# Substitutions in a minibinder against a TetR family regulator

The target was a TetR family transcriptional regulator from Bacillota, possibly a single domain of it.

Target sequence: MSECLKLHISQVFKDEVAKNGFNHVSVAKIMKQSGIRRQNFYENFKDKFDLLDYTIKSMMENDIESNIGYQDWEGIIILVFYGIELNKKFYKSVYESQTEVDVVGEISSHIAVLLKQIIEEEGADFDQQAKDFVETFCLGLTYTMIDNLFRPHPLEYDVIASKVDDALHFTLNLLNL

Its site was mostly helical, with aromatic and aliphatic side chains interspersed with threonines and charged residues. A 73-residue minibinder engaged it through three helices.

Starting binder sequence: MSEEDKKFALHLLSIYKEGIESGEKTSREIGEELVKEMREYAKSQGIDTDDMSPAEIYLNFAAMMAEVLAEMR

Computed backbone of the complex, before any changes:
């Protein structure tokens, strides 16, 4: 019940941000568009930044966890990047308009967790230095994928996906040595 | 891979670690710094990067970072 309500509020919020911009979306507007009362919103979210954090986490969990068992890990990473392109108006707005929720950090941490789990499942020794490299790789990659949305001539995401896939295969193969 | 490339890769790691541990930088700011350092390194190696986007810079360095990680294992 509570999770269904959170997802409903989150979807309304995502649509409102894409349409009007993050700075022009108030809790009152979200409540009106969601058809909820003030108590319902504040039982679930502290403010619109808490809702923003939930919304990004929910999209990452859907792209990653919902596809485990149906896609290989490279496919999952590529779905995350296509999801960024699909929701470009939302991501551009929140990236430009606020810094309280670390959009790049949130996305990159989900990708890094997936890669760390794969490396550990393959039996590789995953010491602190390897963790630091994976985190650095994912952060730089995520930053450049978001930055690409703002370029006058953005790289096509299928080109980016192919090159990312090659690098991830190379990295994971080397780590299993 | 040259010893210079290895030192540079470790430098990128330190930018990440110091940025995260300080609590004073966003991930955006750390990512901007990583790309800036990669561009400067490529220029020092004689590569013209003026027309390259951050994504183009980063993708060219992805294989180098993977090789450094593997070598450190």

All structures and effects described here were computed, and none came from binding measurements. Each candidate was built on the current lead, initially the starting design.

## 1. His11→Lys, Tyr16→Phe and Tyr58→Gly

Together, His11→Lys, Tyr16→Phe and Tyr58→Gly were expected to reduce affinity greatly. Binder His11 had made no steady contact, whereas Tyr16 had hydrogen-bonded to target Glu135, and Tyr58 had covered target Phe137, Gly140, Leu141 and Thr144. The candidate could not be placed reliably and was dropped. Loss of the ring at position 58, with a flexible glycine entering helix 3, was a plausible but unisolated cause.

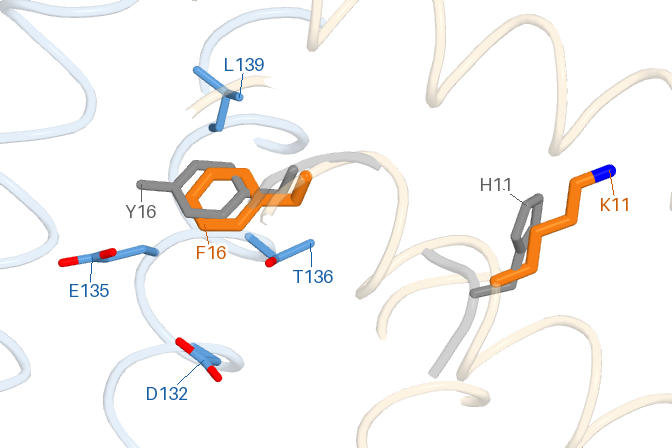
Tyr16→Phe and His11→Lys, with old side chains gray, new ones orange, and target Asp132, Glu135, Thr136 and Leu139 blue. Only one of the repeated predictions is pictured each time, with dashes for its possible hydrogen bonds; a bond that most other predictions lack is treated as absent in the text.

## 2. Tyr16→Asp, Tyr58→Trp and Met72→Leu

The candidate carrying Tyr16→Asp, Tyr58→Trp and Met72→Leu was expected to be a weaker binder. In helix 1, Asp16 hydrogen-bonded to target Thr136 but lost Glu135 and Leu139, and nearby acidic residues may have repelled it. Binder Trp58 kept the tyrosine's packing without its hydrogen bond to the target Phe137 backbone, while Leu72 still touched target Gln129. The starting design remained the current lead.

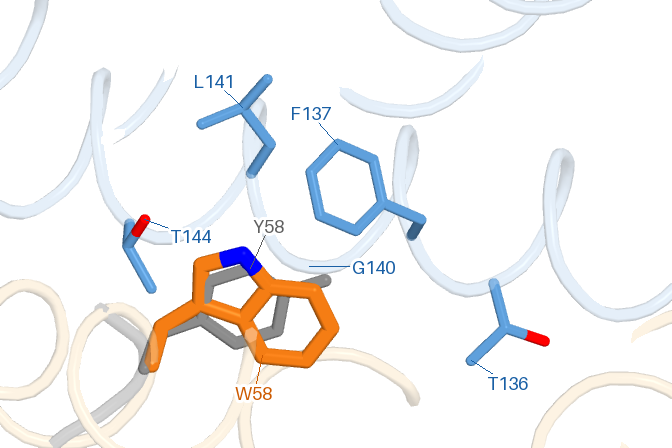
Tyr58→Trp beside target Phe137, Gly140, Leu141 and Thr144.

## 3. Ser27→Asn and Glu67→Gln

Reduced affinity was expected from Ser27→Asn with Glu67→Gln. In helix 2, Asn27 still hydrogen-bonded to target Asp102 and reached Gly105, but its backbone bond to Asp102 disappeared. Binder Gln67 stayed against target Phe170. Either extra bulk beside the target loop or the lost charge could have mattered, and neither substitution was kept.

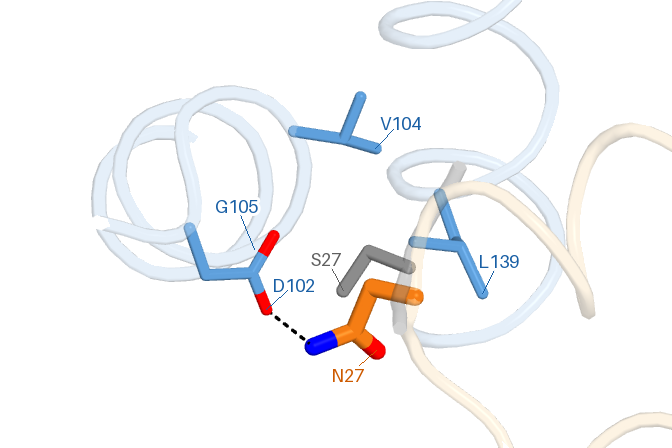
Ser27→Asn with target Asp102, Val104, Gly105 and Leu139.

## 4. Glu56→Pro, Leu59→Phe and Val68→Arg

Combining Glu56→Pro, Leu59→Phe and Val68→Arg in helix 3 was expected to reduce affinity. Binder Pro56 still met target Leu155, and Phe59 added target Leu141, Ile160 and Val164. However, Arg68 gave up valine's contact with target Phe133, and binder Arg39 approached the like-charged target Arg151. These costs may have outweighed the added packing; the candidate was discarded.

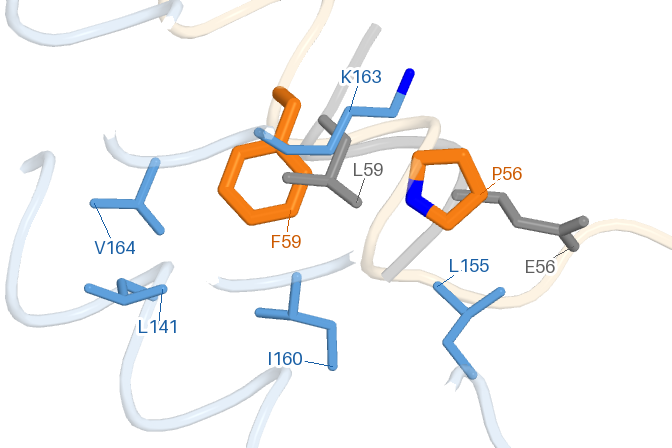
Leu59→Phe and Glu56→Pro with target Leu141, Leu155, Ile160, Lys163 and Val164.

## 5. Tyr58→Trp and Met65→Leu

Tyr58→Trp with Met65→Leu was expected to enhance affinity. Binder Trp58 preserved the tyrosine's contacts, including the bond to the target Phe137 backbone, and added Thr136. Leu65 settled against target Phe133, which methionine had only grazed. Closer nonpolar packing at either helix 3 position could have explained the gain, and this candidate became the current lead.

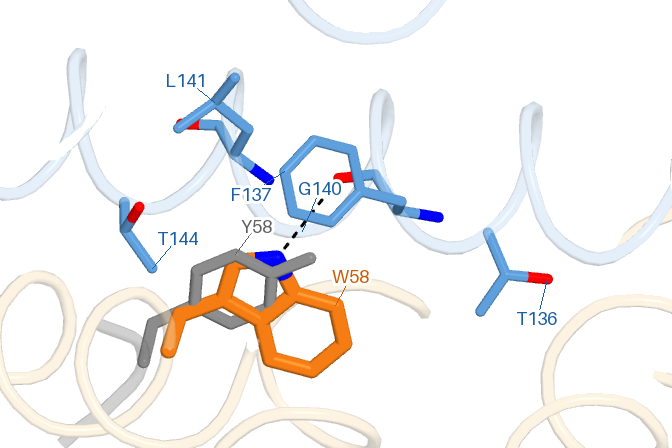
Tyr58→Trp among target Thr136, Phe137, Gly140, Leu141 and Thr144.

## 6. Leu13→Val, Tyr16→Asn and Ala55→Ile

With Leu13→Val, Tyr16→Asn and Ala55→Ile, the design was expected to be a stronger binder. Binder Val13 added target Asp132, while Asn16 gave up target Glu135 and Leu139 and hydrogen-bonded to Thr136. Early in helix 3, Ile55 reached target Thr144, Asn148, Leu155 and Ile160, plausibly filling space that alanine had left open. All three were carried forward, their separate contributions unresolved.

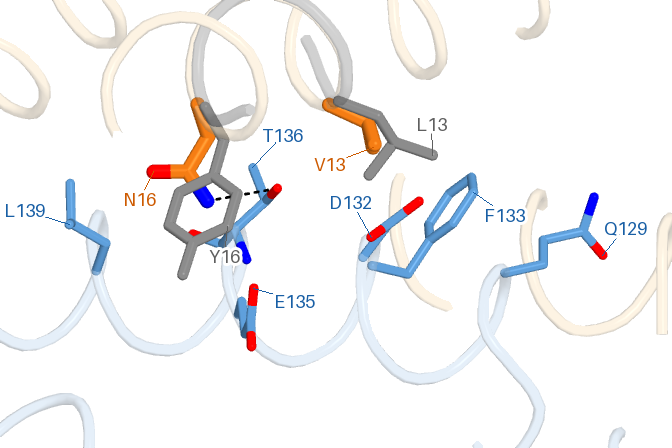
Tyr16→Asn and Leu13→Val with target Asp132, Phe133, Glu135, Thr136 and Leu139.

## 7. Ala62→Leu

Ala62→Leu was expected to leave affinity essentially unchanged. The larger helix 3 side chain kept target Phe137 and reached Val164 and Ala167, but binder Leu65 lost target Phe133. The gains and losses may have cancelled, and alanine was retained.

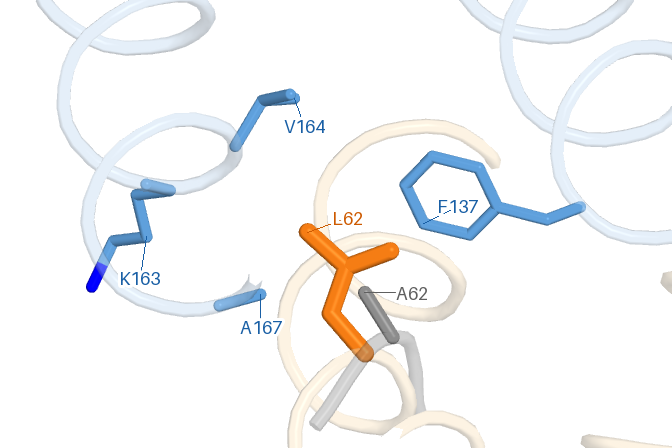
Ala62→Leu with target Phe137, Lys163, Val164 and Ala167.

## 8. Trp58→Tyr

Similar affinity was expected after the reversion Trp58→Tyr. Both rings lay against target Phe137, Gly140, Leu141 and Thr144, and tyrosine hydrogen-bonded to the Phe137 backbone. Either aromatic residue therefore seemed adequate, which pointed to binder Leu65 as the likelier source of the gain in candidate 5. The current lead kept tryptophan.

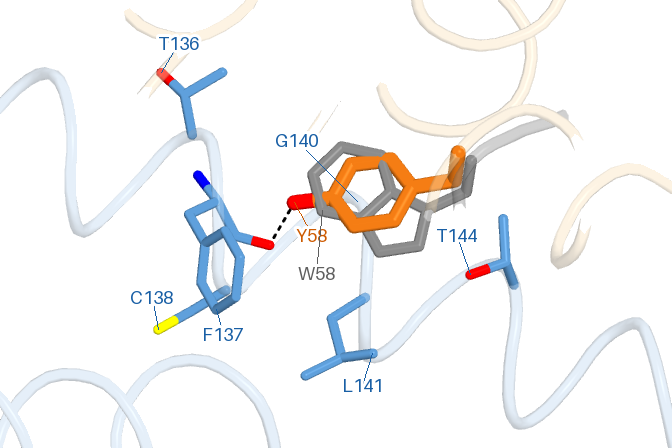
Trp58→Tyr beside target Phe137, Gly140, Leu141 and Thr144.

## 9. Ile55→Gln and Ala70→Phe

Introducing Ile55→Gln and Ala70→Phe was expected to give a weaker binder. Binder Gln55 hydrogen-bonded to the target Thr144 backbone but lost Leu155 and Ile160, suggesting that an amide replaced hydrophobic packing poorly. Phe70 touched only target Leu174, as alanine had, although its bulk may also have contributed. Both were set aside.

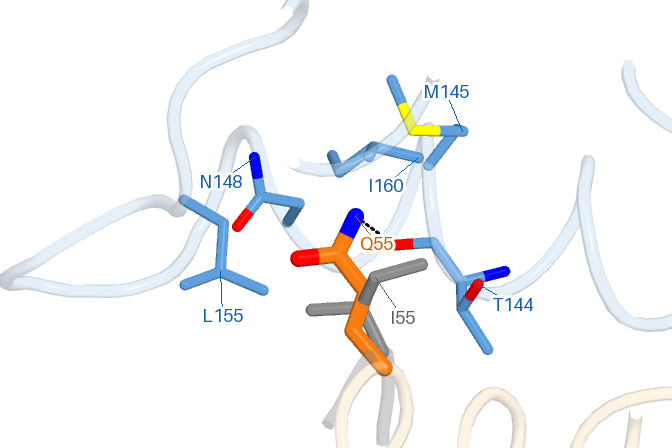
Ile55→Gln with target Thr144, Asn148, Leu155 and Ile160.

## 10. Val13→Ala and Val35→Lys

Val13→Ala and Val35→Lys were jointly expected to reduce affinity sharply. Binder Ala13 kept target Phe133 but lost Asp132 and Thr136. In helix 2, Lys35 stayed on target Tyr143 and formed a salt bridge with Asp147, while binder Arg39 moved near target Arg151. The new ion pair apparently could not offset thinner packing and possible repulsion, so the current lead stood.

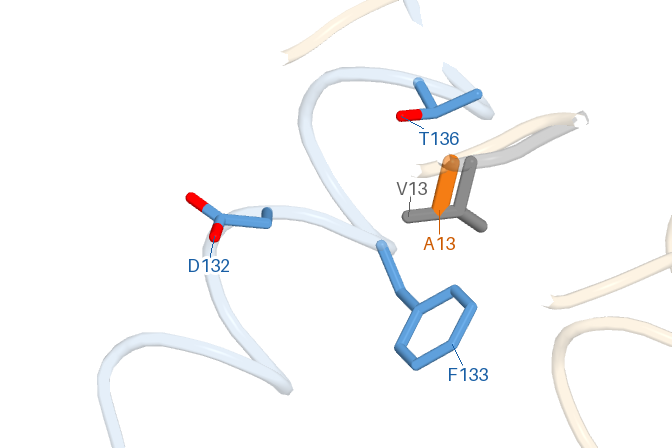
Val13→Ala with target Asp132, Phe133 and Thr136.

## 11. Pro54→Ser

For Pro54→Ser, little change in affinity was expected. At the start of helix 3, serine kept target Thr144 and exchanged packing against Asp147 and Arg151 for a hydrogen bond to Asp147. This seemed an even trade on a polar surface, and proline stayed.

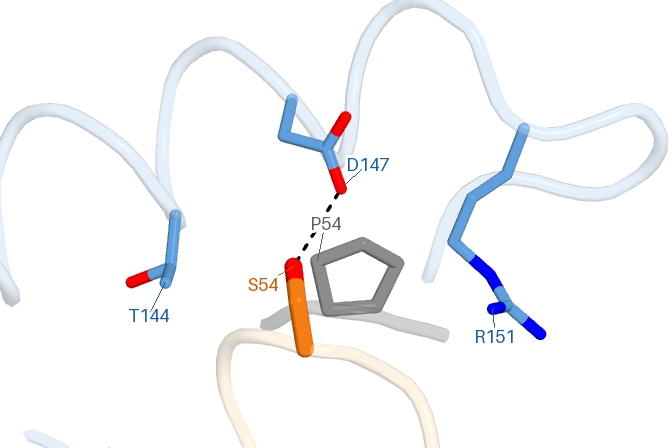
Pro54→Ser with target Thr144, Asp147 and Arg151.

## 12. Ala66→Leu

The single substitution Ala66→Leu was expected to enhance affinity. In helix 3, alanine had touched only target Thr171, whereas leucine also reached Phe137. Binder Leu34, Leu59 and Leu65 gained contacts as well, although Ser27 lost its backbone bond to target Asp102. Fuller burial of the target's aromatic ring probably helped, and the candidate became the current lead.

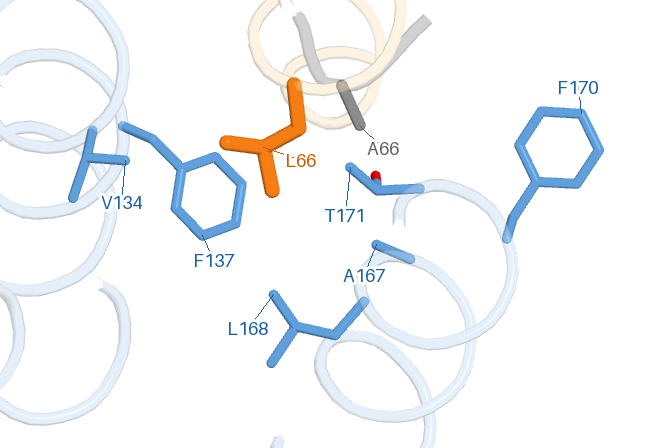
Ala66→Leu among target Val134, Phe137, Leu168 and Thr171.

## 13. Leu65→Met and Leu66→Gly

A weaker binder was expected from Leu65→Met with Leu66→Gly. Binder Met65 kept target Phe133 and Phe137 but lost Thr136, while Gly66 left Phe137 and only brushed Thr171 and Leu174. Glycine removed the recently gained packing and may have loosened helix 3, though methionine could have shared the cost. Both leucines were retained.

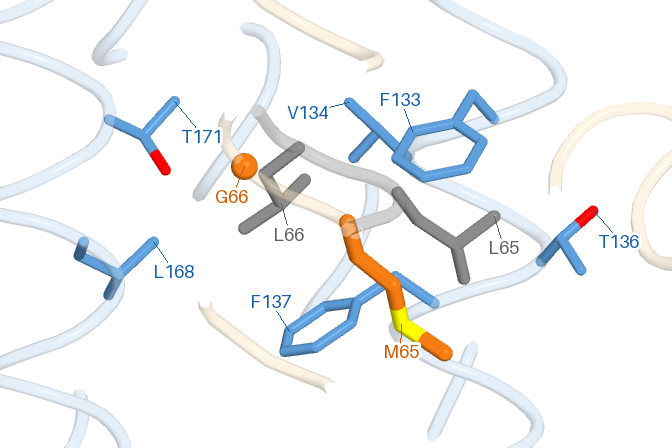
Leu65→Met and Leu66→Gly with target Phe133, Thr136, Phe137 and Thr171.

## 14. Ile30→Val, Leu69→Val and Arg73→Trp

As a group, Ile30→Val, Leu69→Val and Arg73→Trp were expected to reduce affinity. Binder Val30 still met target Leu139, and Val69 exchanged target Gln129 and Ala130 for Phe126 and Val134. The terminal Trp73 gained target Ile119, Ala124 and Phe126 but forfeited arginine's salt bridge with Asp127. That loss, or the rearranged packing, may have been responsible; none was adopted.

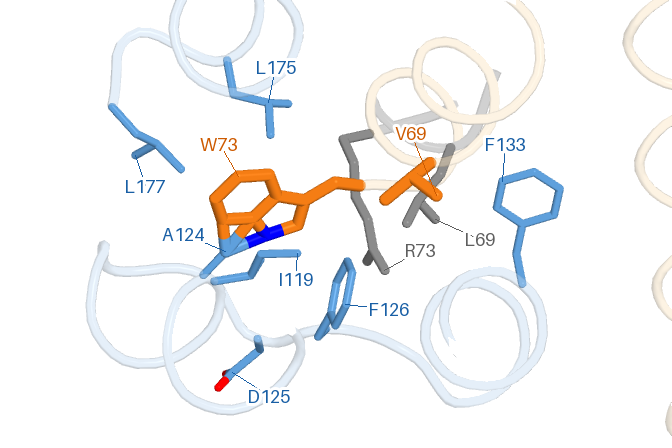
Arg73→Trp and Leu69→Val with target Ile119, Ala124, Phe126, Phe133 and Leu175.

## 15. Ser27→Val and Ala62→Leu

Pairing Ser27→Val with Ala62→Leu was expected to yield a much weaker binder. Binder Val27 lost the hydrogen bond to target Asp102, and neighbouring Arg28 lost its bond to the target Tyr95 backbone and its contact with Tyr143. Leu62 again reached target Val164 and Ala167. Its neutrality in candidate 7 implicated Val27, although that test preceded the arrival of binder Leu66. The current lead was unchanged.

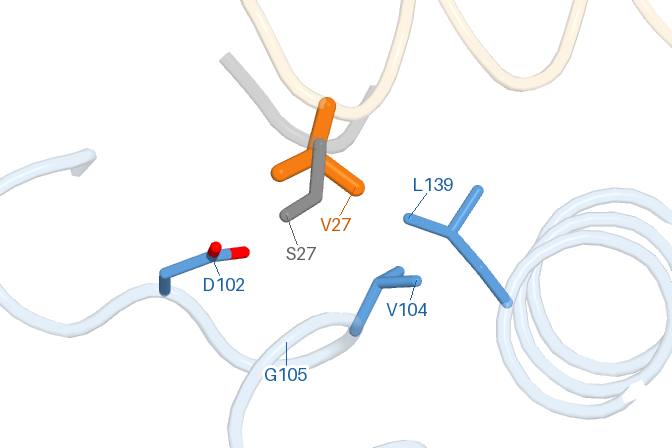
Ser27→Val with target Asp102, Val104, Gly105 and Leu139.

## Final design and preferences of the target

Candidate 12 was the best overall and was expected to be a far stronger binder than the starting design. It carried Leu13→Val, Tyr16→Asn, Ala55→Ile, Tyr58→Trp, Met65→Leu and Ala66→Leu.

Final binder sequence: MSEEDKKFALHLVSINKEGIESGEKTSREIGEELVKEMREYAKSQGIDTDDMSPIEIWLNFAAMLLEVLAEMR

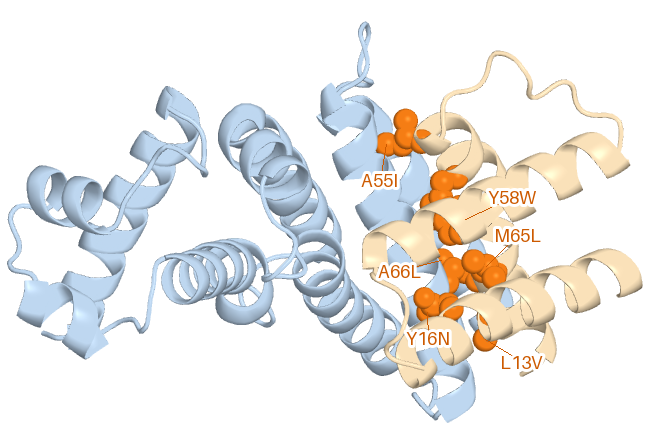
The final complex, with the target pale blue, the binder pale orange and side chains differing from the start as orange spheres.

The predictions favored a hydrophobic face along binder helix 3. It comprised isoleucine at position 55 against target Leu155 and Ile160, tryptophan or tyrosine at 58 over target Gly140, and leucines at 65 and 66 covering target Phe133 and Phe137. Extra bulk at binder position 62 brought no predicted benefit, and position 54 accepted proline or serine.

Around that face, the favored designs held valines at binder positions 13, 35 and 68 and several polar links: binder Asn16 to target Thr136, Ser27 to target Asp102, Arg28 to target Tyr95, and Arg73 to target Asp127. The predictions disfavored candidates with glycine at binder position 58 or 66, polar or charged residues at 35, 55 or 68, aspartate at 16, or replacements for Ser27 or Arg73, although each of these was tested only alongside other substitutions.